User: What is the target here, and where does the nanobody sit on it?

Target sequence: MRKLRILPEVTEDTAEAAEWYDRCGGKALGDRFLDVFYSYLPKILLDADIHRPVYRQFKRILIKPFPYAVYFRIHQEWVVVTLVWHTARNPEKLKELLDGRQRS

Starting nanobody (VHH): EVKLVESGGGLVQPGGSLRLSCAASGRPFSRYTMGWYRQTPGKQRDLVAGIIGKVYPQYGDSVKGRFTISRDNTKNTVYLQMNSLKPEDTAVYYCAATLFLDFEVEDFPYWGQGTQVTVSS

Predicted structure:
């Protein structure tokens, strides 16, 4: 029914996180981060309606055990994955990024 | 830095099955979005199937329900199982890889040489 769209900026978000984990715990840790992120994509698509918005139309899911959240919104027949964000980072920057990426 | 080699193509009767394999060398295979595209002479490459990670596949409309993409990261290999083949499936099939999380053909910098699939009675 709905389709998943992942913004190109999310490619950069996840690459940056994986590269950080590569430096912290080696390539296996960066790979694990990405595998966990990928495992949430079907869940986001199937369960998009269940989540409550946390900012404007954006919904959020935490990707355990990593301290990251995946932000997405529903637009027509699409679930649009918009931002992957470290939960400890500045919430004003978070809002700025979400607002900037919503235009697509 | 990723080299891709397709195998498993050939001649098959309508209704038959084939399994294509794409062996990847270079790093990191597990981080690549993988895709199968096909092309007939004079036409653009069309998405057949793509997969993000191990768990999120997408299929072209004409092959949905008949074809299955899968990957084995321990063997650095992506597969395309093709069932219920039709003459319209005749094409060169290409394996492709990208670090993007989409299946736009323009976003794939790495391509194999292709393997011919011919479905003919």
């Amino acid at each position: 029914m709905r389709k998943l769209r992942i913004l190109p900026e999310v490619t950069e978000d996840t690459a940056e996180a994986a590269e950080w984990y590569d430096r912290c715990g080696g390539k296996a840790l960066g790979d694990r981060f990405l595998d966990v992120f990928y495992s949430y994509l079907p869940k986001i698509l199937l369960d998009a309606d269940i989540h409550r918005p946390v900012y404007r139309q954006f919904k959020r899911i935490l990707i355990k055990p990593f301290p990251y959240a995946v932000y997405f919104r529903i637009h027509q027949e699409w679930v649009v994955v918009t931002l992957v964000w470290h939960t400890a980072r500045n919430p004003e920057k978070l809002k700025e990024l979400l607002d900037g990426r919503q235009r697509s | 830095e990723v080299k891709l080699v397709e195998s498993g193509g050939g001649l098959v009767q309508p209704g038959g099955s084939l399994r294509l394999s794409c062996a990847a060398s270079g790093r990191p295979f597990s981080r690549y979005t993988m895709g199968w595209y096909r092309q007939t002479p004079g036409k653009q490459r069309d998405l057949v199937a793509g997969i993000i990670g191990k768990v999120y596949p997408q299929y072209g409309d004409s092959v949905k329900g008949r074809f299955t993409i899968s990957r084995d990261n321990t063997k650095n290999t992506v597969y395309l199982q093709m069932n219920s083949l039709k003459p319209e499936d005749t094409a060169v099939y290409y394996c492709a890889a990208t670090l993007f999380l989409d299946f736009e053909v323009e976003d794939f910098p790495y391509w194999g040489q292709g393997t011919q699939v011919t479905v003919s009675s």

Advisor: The target is the plasmid stabilization system protein ParE, from Verrucomicrobiota. The site is mostly helical, spanning target residues from Pro8 to Leu45, with Leu4 and Ile6 contributed by a strand. Numbering runs sequentially along each chain and follows no antibody scheme. All structures and binding effects here, however plausible, are computed rather than measured. Each variant is compared with the template, meaning the best design so far.

User: What's the binding verdict on Pro28Asp?

Advisor: Favorable: stronger predicted binding. In the binder's CDR1 loop, Pro28 rests against target Lys27. Aspartate keeps that contact and adds a salt bridge to the positively charged lysine, which probably explains the gain. Pro28Asp enters the template.

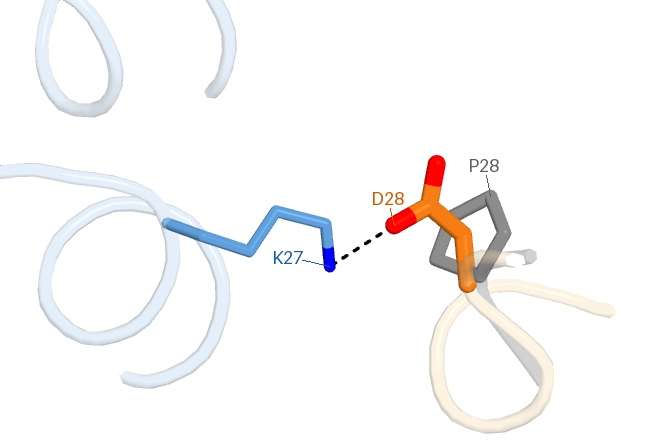
Pro28Asp beside target Lys27, with the old side chain in gray, the new one in orange and target residues in blue. Throughout, dashed lines are the polar contacts of just the one model drawn; the description keeps to bonds found in a majority of the models.

User: What's the likely effect of Phe100Trp?

Advisor: Likely no real change. Phe100 in CDR3 only grazes target Thr11, whereas the larger tryptophan lies against both Thr11 and Pro8. The added contact brings no predicted advantage, so the template keeps phenylalanine.

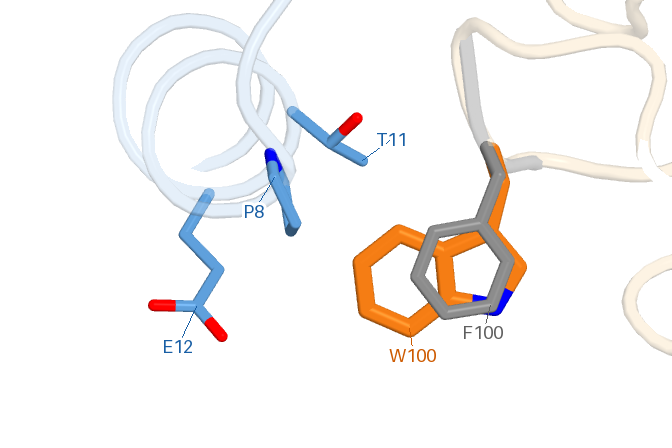
Phe100Trp with target Pro8, Thr11 and Glu12.

User: Could Ser30Arg weaken or strengthen the interaction?

Advisor: It is predicted to weaken it greatly. Ser30 in CDR1 lightly touches target Asp31 and Tyr38. Arginine forms a salt bridge with that aspartate, and binder Phe100 gains contact with target Pro8. However, the neighboring binder Arg31 loses its salt bridge to target Asp22 and its hydrogen bond to the backbone of target Lys27. Those losses seem to outweigh the gains, even though Arg31 also escapes the lysine's like charge.

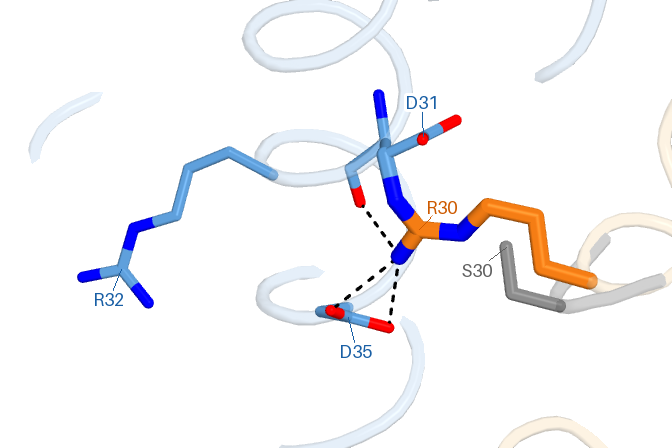
Ser30Arg with target Asp31, Arg32 and Asp35.

User: Any binding benefit from Tyr56Asn?

Advisor: No predicted benefit, and no harm. Tyr56 in CDR2 leans on target Leu4. Asparagine instead meets target Leu41 and Pro42 and hydrogen-bonds to the backbone of Tyr38, while binder Val55 loses its contact with that tyrosine. The exchange appears to balance out, and Tyr56 stays.

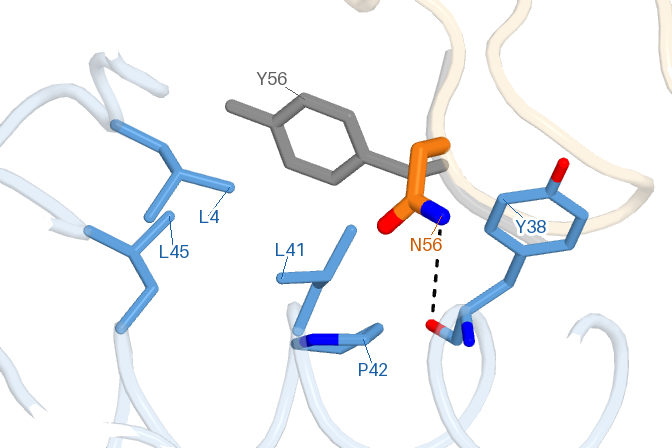
Tyr56Asn with target Leu4, Tyr38, Leu41, Pro42 and Leu45.

User: How would Glu104Arg change the interaction with the target?

Advisor: It likely wouldn't change it. Neither side chain at this CDR3 position makes a lasting contact with the target, which may be why even a charge reversal leaves modelled binding similar. The template is unchanged.

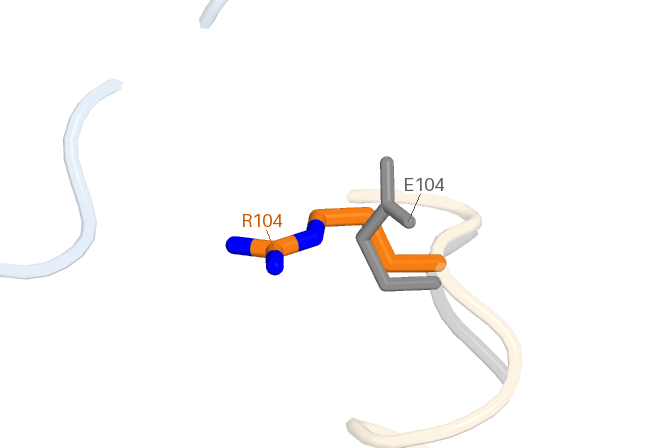
Glu104Arg, with no target residue near enough to be drawn.

User: Following Arg31Asp, how does the binder compare with the template?

Advisor: It is predicted to bind far worse. Binder Arg31 forms salt bridges with target Asp22 and Asp31, hydrogen-bonds to the backbone of Lys27 and lies against Leu34. The variant cannot be placed reliably on the target, so its contacts are unknown. Presumably, putting a negative charge near two aspartates turns attraction into repulsion.

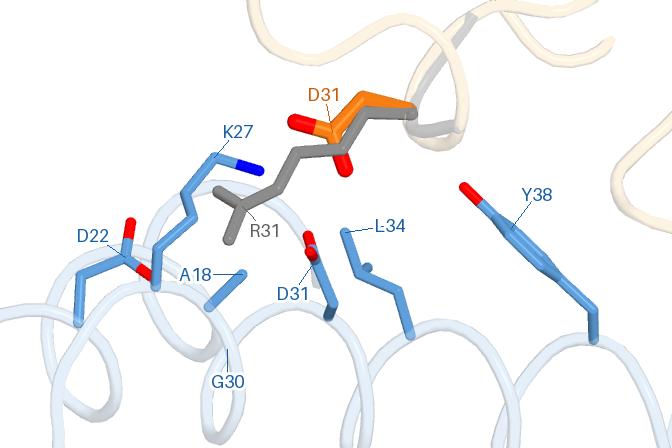
Arg31Asp laid onto the template's pose, with target residues including Asp22, Lys27, Asp31 and Leu34.

User: What's the binding verdict on Ile52Glu?

Advisor: Unfavorable: much weaker predicted binding. Ile52 in CDR2 sits against target Tyr38, and with glutamate no dependable arrangement of the complex emerges. A reasonable inference is that this spot suits a nonpolar side chain, since a carboxylate is costly to remove from water without a compensating partner.

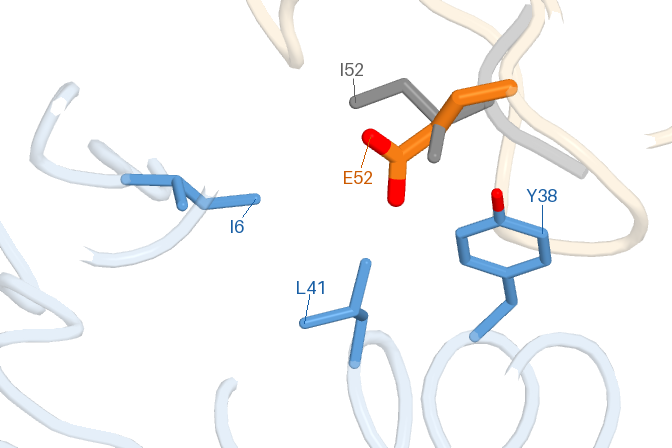
Ile52Glu laid onto the template's pose, with target Ile6, Tyr38 and Leu41.

User: What's the likely effect of Gln58Glu?

Advisor: A gain in binding is expected. Gln58 in CDR2 has no persistent target contact, and glutamate only brushes target Leu4. Nearby, binder Tyr56 picks up contact with target Leu45, so the benefit may be indirect, although the contacts don't show why a negative charge helps. The template now carries Pro28Asp/Gln58Glu.

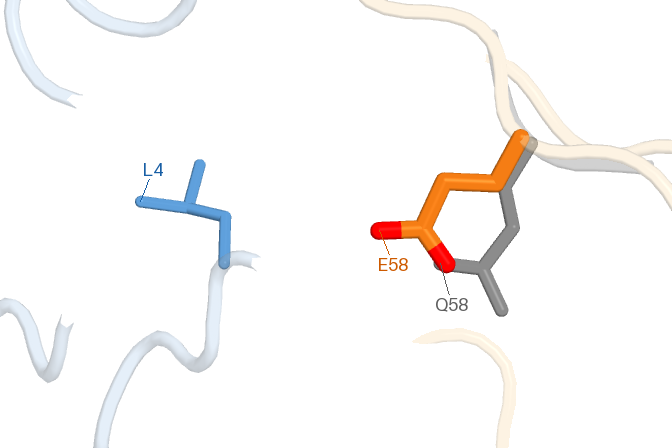
Gln58Glu with target Leu4.

User: Could Tyr56Gln weaken or strengthen the interaction?

Advisor: The prediction is a large weakening. Binder Tyr56 now reaches both Leu4 and Leu45 on the target, while glutamine keeps only Leu4. The lost hydrophobic contact may contribute. Polarity alone is a poor explanation, because asparagine, which finds other contacts, is tolerated in the earlier template.

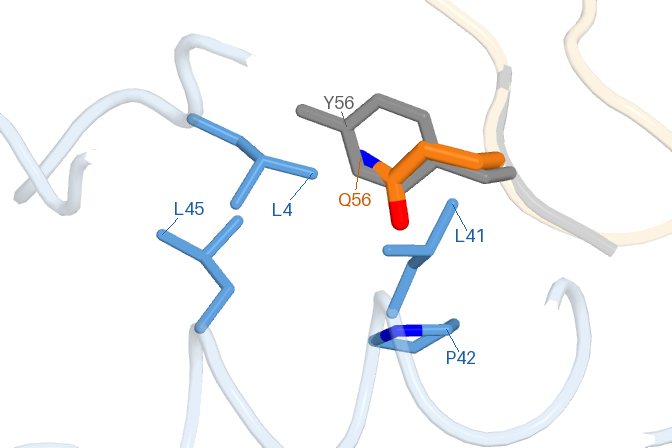
Tyr56Gln with target Leu4, Leu41, Pro42 and Leu45.

User: Any binding benefit from Gly53Asp?

Advisor: None; it's a predicted liability. Gly53 in CDR2 just skims target Tyr38. Aspartate makes fuller contact with that residue, and binder Tyr56 gains a hydrogen bond to the backbone of target Leu4. But the new carboxylate lies close to target Asp35, and repulsion plausibly outweighs both additions.

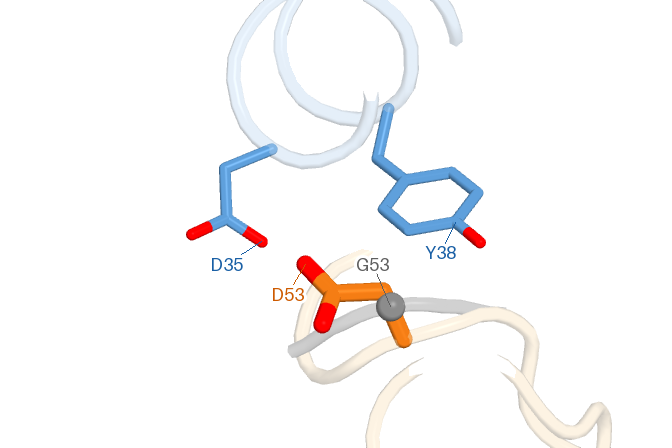
Gly53Asp with target Asp35 and Tyr38.

User: How would Tyr56Leu change the interaction with the target?

Advisor: It would weaken it, according to the prediction. Leucine trades tyrosine's contacts with target Leu4 and Leu45 for Leu41 and Pro42, and binder Leu101 loses its backbone hydrogen bond to target Thr11. Being hydrophobic is apparently not enough here. Asparagine makes a similar shift without harm, but adds a hydrogen bond that leucine's side chain cannot form.

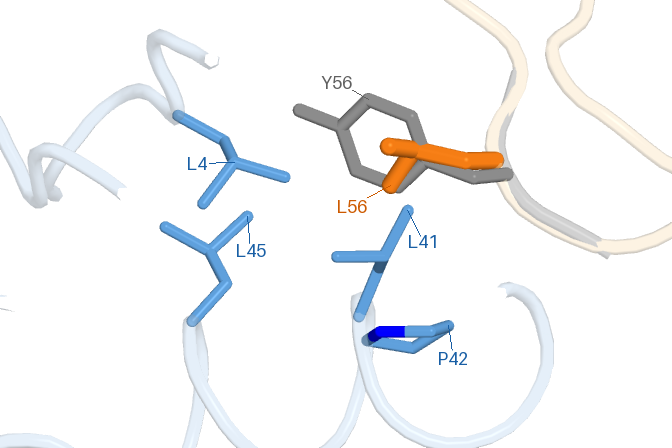
Tyr56Leu with target Leu4, Leu41, Pro42 and Leu45.

User: Following Tyr56Val/Phe100Leu, how does the binder compare with the template?

Advisor: Its computed binding is far worse. Binder Val56 touches target Leu41 and Pro42 in place of Leu4 and Leu45, while binder Leu100 meets target Thr11 more fully than phenylalanine does. The resemblance to Tyr56Leu makes position 56 a suspect, but this variant cannot separate the two substitutions.

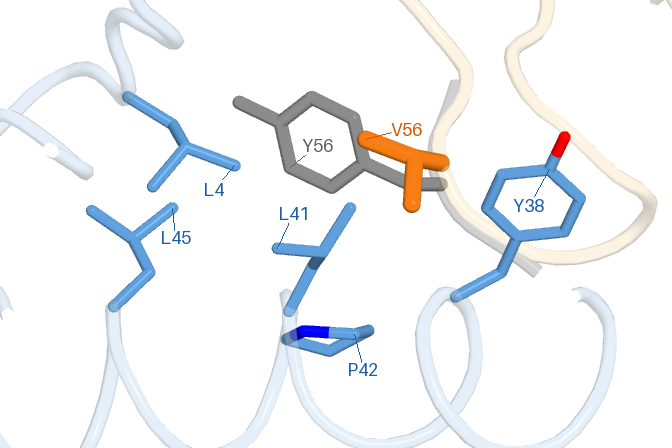
Tyr56Val with target Leu4, Tyr38, Leu41, Pro42 and Leu45.

User: What's the binding verdict on Leu101Asp?

Advisor: Unfavorable: far weaker modelled binding. Leu101 in CDR3 nestles against target Ile6, Val10 and Phe37, with a backbone hydrogen bond to Thr11. Aspartate still touches Ile6 and hydrogen-bonds to target Thr11 and Tyr38, but gives up Val10 and Phe37. Elsewhere, binder Ser30 gains a hydrogen bond to target Asp31, and binder Lys54 a salt bridge to target Asp35. These polar additions apparently cannot repay the cost of placing a charge against a hydrophobic patch.

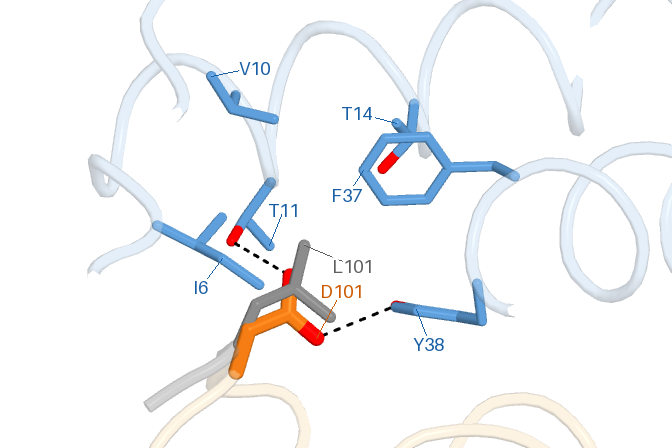
Leu101Asp with target Ile6, Val10, Thr11, Thr14, Phe37 and Tyr38.

User: What's the likely effect of Arg31Tyr/Tyr56Asp?

Advisor: A large loss in binding is expected. In the template, Arg31 pairs with target Asp22 and Asp31, and Tyr56 covers target Leu4 and Leu45. The variant has no trustworthy placement from which to read new contacts. Removing the positive charge and putting an acid beside the leucines could each hurt, but their shares are unknown.

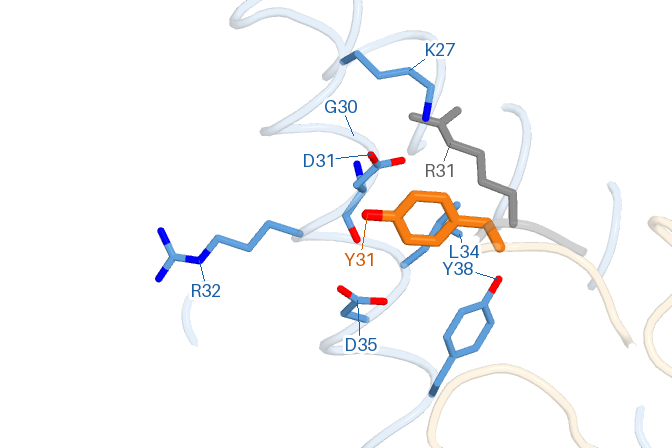
Arg31Tyr laid onto the template's pose, with target residues including Lys27, Asp31, Leu34 and Tyr38.

User: Could Ser30Ala/Gly53Val weaken or strengthen the interaction?

Advisor: It is expected to weaken it severely. Binder Ser30 makes only glancing contact with target Lys27, Asp31 and Tyr38, as binder Gly53 does with Tyr38. The variant's position on the target is uncertain, and such light contacts don't explain the loss. Position 53 may need glycine's small size or backbone freedom, which would also fit Gly53Asp, but Ser30Ala could contribute too.

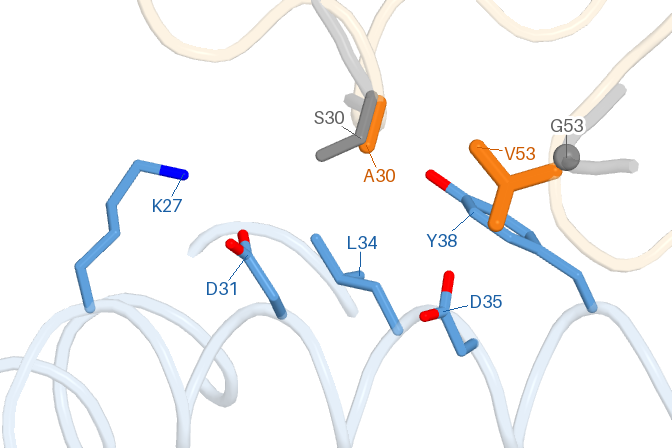
Ser30Ala/Gly53Val laid onto the template's pose, with target Lys27, Asp31, Leu34, Asp35 and Tyr38.

User: Any binding benefit from Phe100Arg/Asp102Ser?

Advisor: Yes, a predicted benefit. Binder Phe100 grazes target Thr11, and arginine grazes both Thr11 and Pro8. Binder position 102 has no stable target contact before or after. The pair makes CDR3 more positive, but the contacts don't explain the gain, and neither substitution can be credited alone. Both join the template.

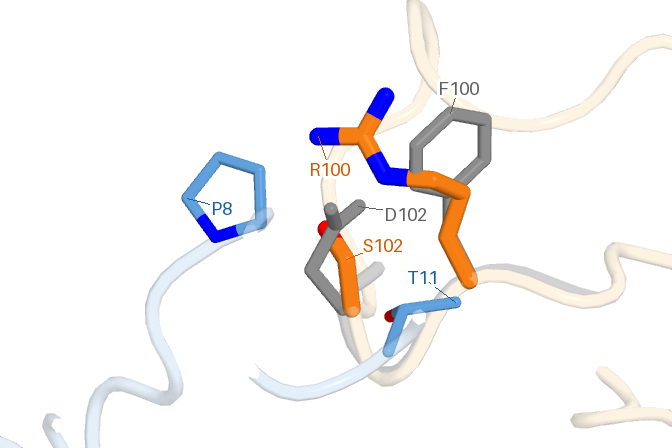
Phe100Arg/Asp102Ser with target Pro8 and Thr11.

User: How would Arg100Met change the interaction with the target?

Advisor: It likely wouldn't change it. Methionine settles against target Pro8 and Thr11, which arginine only brushes, yet predicted binding is similar. As with tryptophan, closer contact here earns nothing, and a positive charge at binder position 100 seems unnecessary. The template keeps Arg100.

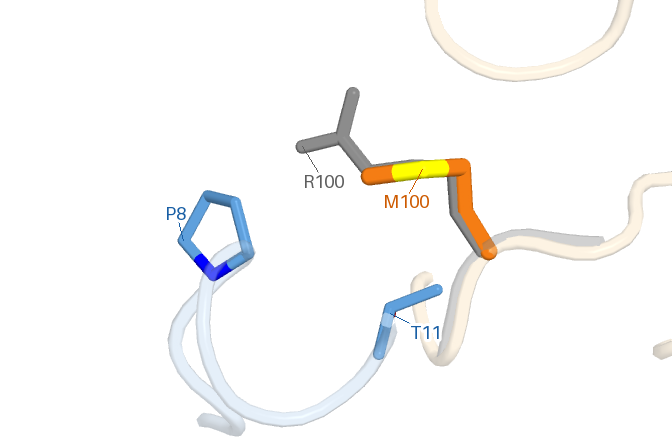
Arg100Met with target Pro8 and Thr11.

User: Which design comes out best overall?

Advisor: The best carries Pro28Asp/Gln58Glu/Phe100Arg/Asp102Ser. It is predicted to bind far better than the starting nanobody, and its interface is modelled with confidence.

Final sequence: EVKLVESGGGLVQPGGSLRLSCAASGRDFSRYTMGWYRQTPGKQRDLVAGIIGKVYPEYGDSVKGRFTISRDNTKNTVYLQMNSLKPEDTAVYYCAATLRLSFEVEDFPYWGQGTQVTVSS

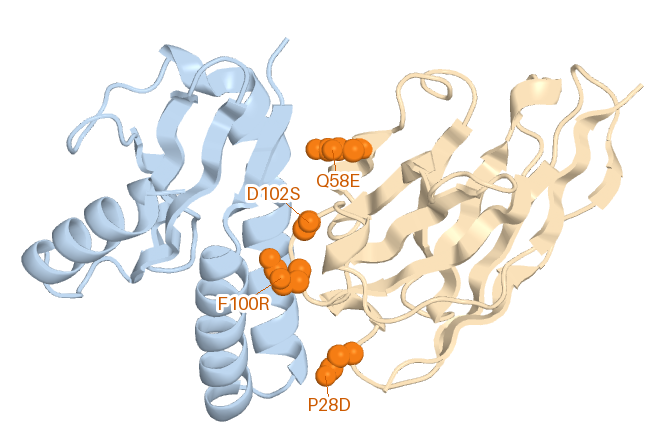
The whole final complex, with the target in pale blue, the binder in pale orange and side chains that differ from the start as orange spheres.

User: What does this target want from a binder?

Advisor: In CDR1, the predictions favor complementary charges: an acid at position 28 for target Lys27, and arginine at 31 to bridge target Asp22 and Asp31.

Across the rest of the site, they favor nonpolar contact. Binder Ile52 and Val55 meet target Tyr38, while binder Leu101 covers target Ile6, Val10 and Phe37. Binder Tyr56 spans target Leu4, Leu41, Pro42 and Leu45 in the final design, and only asparagine matches it, in an earlier template. Glu58 and the Arg100/Ser102 pair are also favored in the binder despite little direct contact, while positions 100 and 104 tolerate quite different side chains.

The predictions argue against acids at binder positions 31, 52, 53 and 101, and against glutamine or leucine at 56. They also favor leaving Ser30 and Gly53 as they are. In particular, they disfavor a new salt bridge that comes at the cost of Arg31's existing bonds or Leu101's hydrophobic contacts.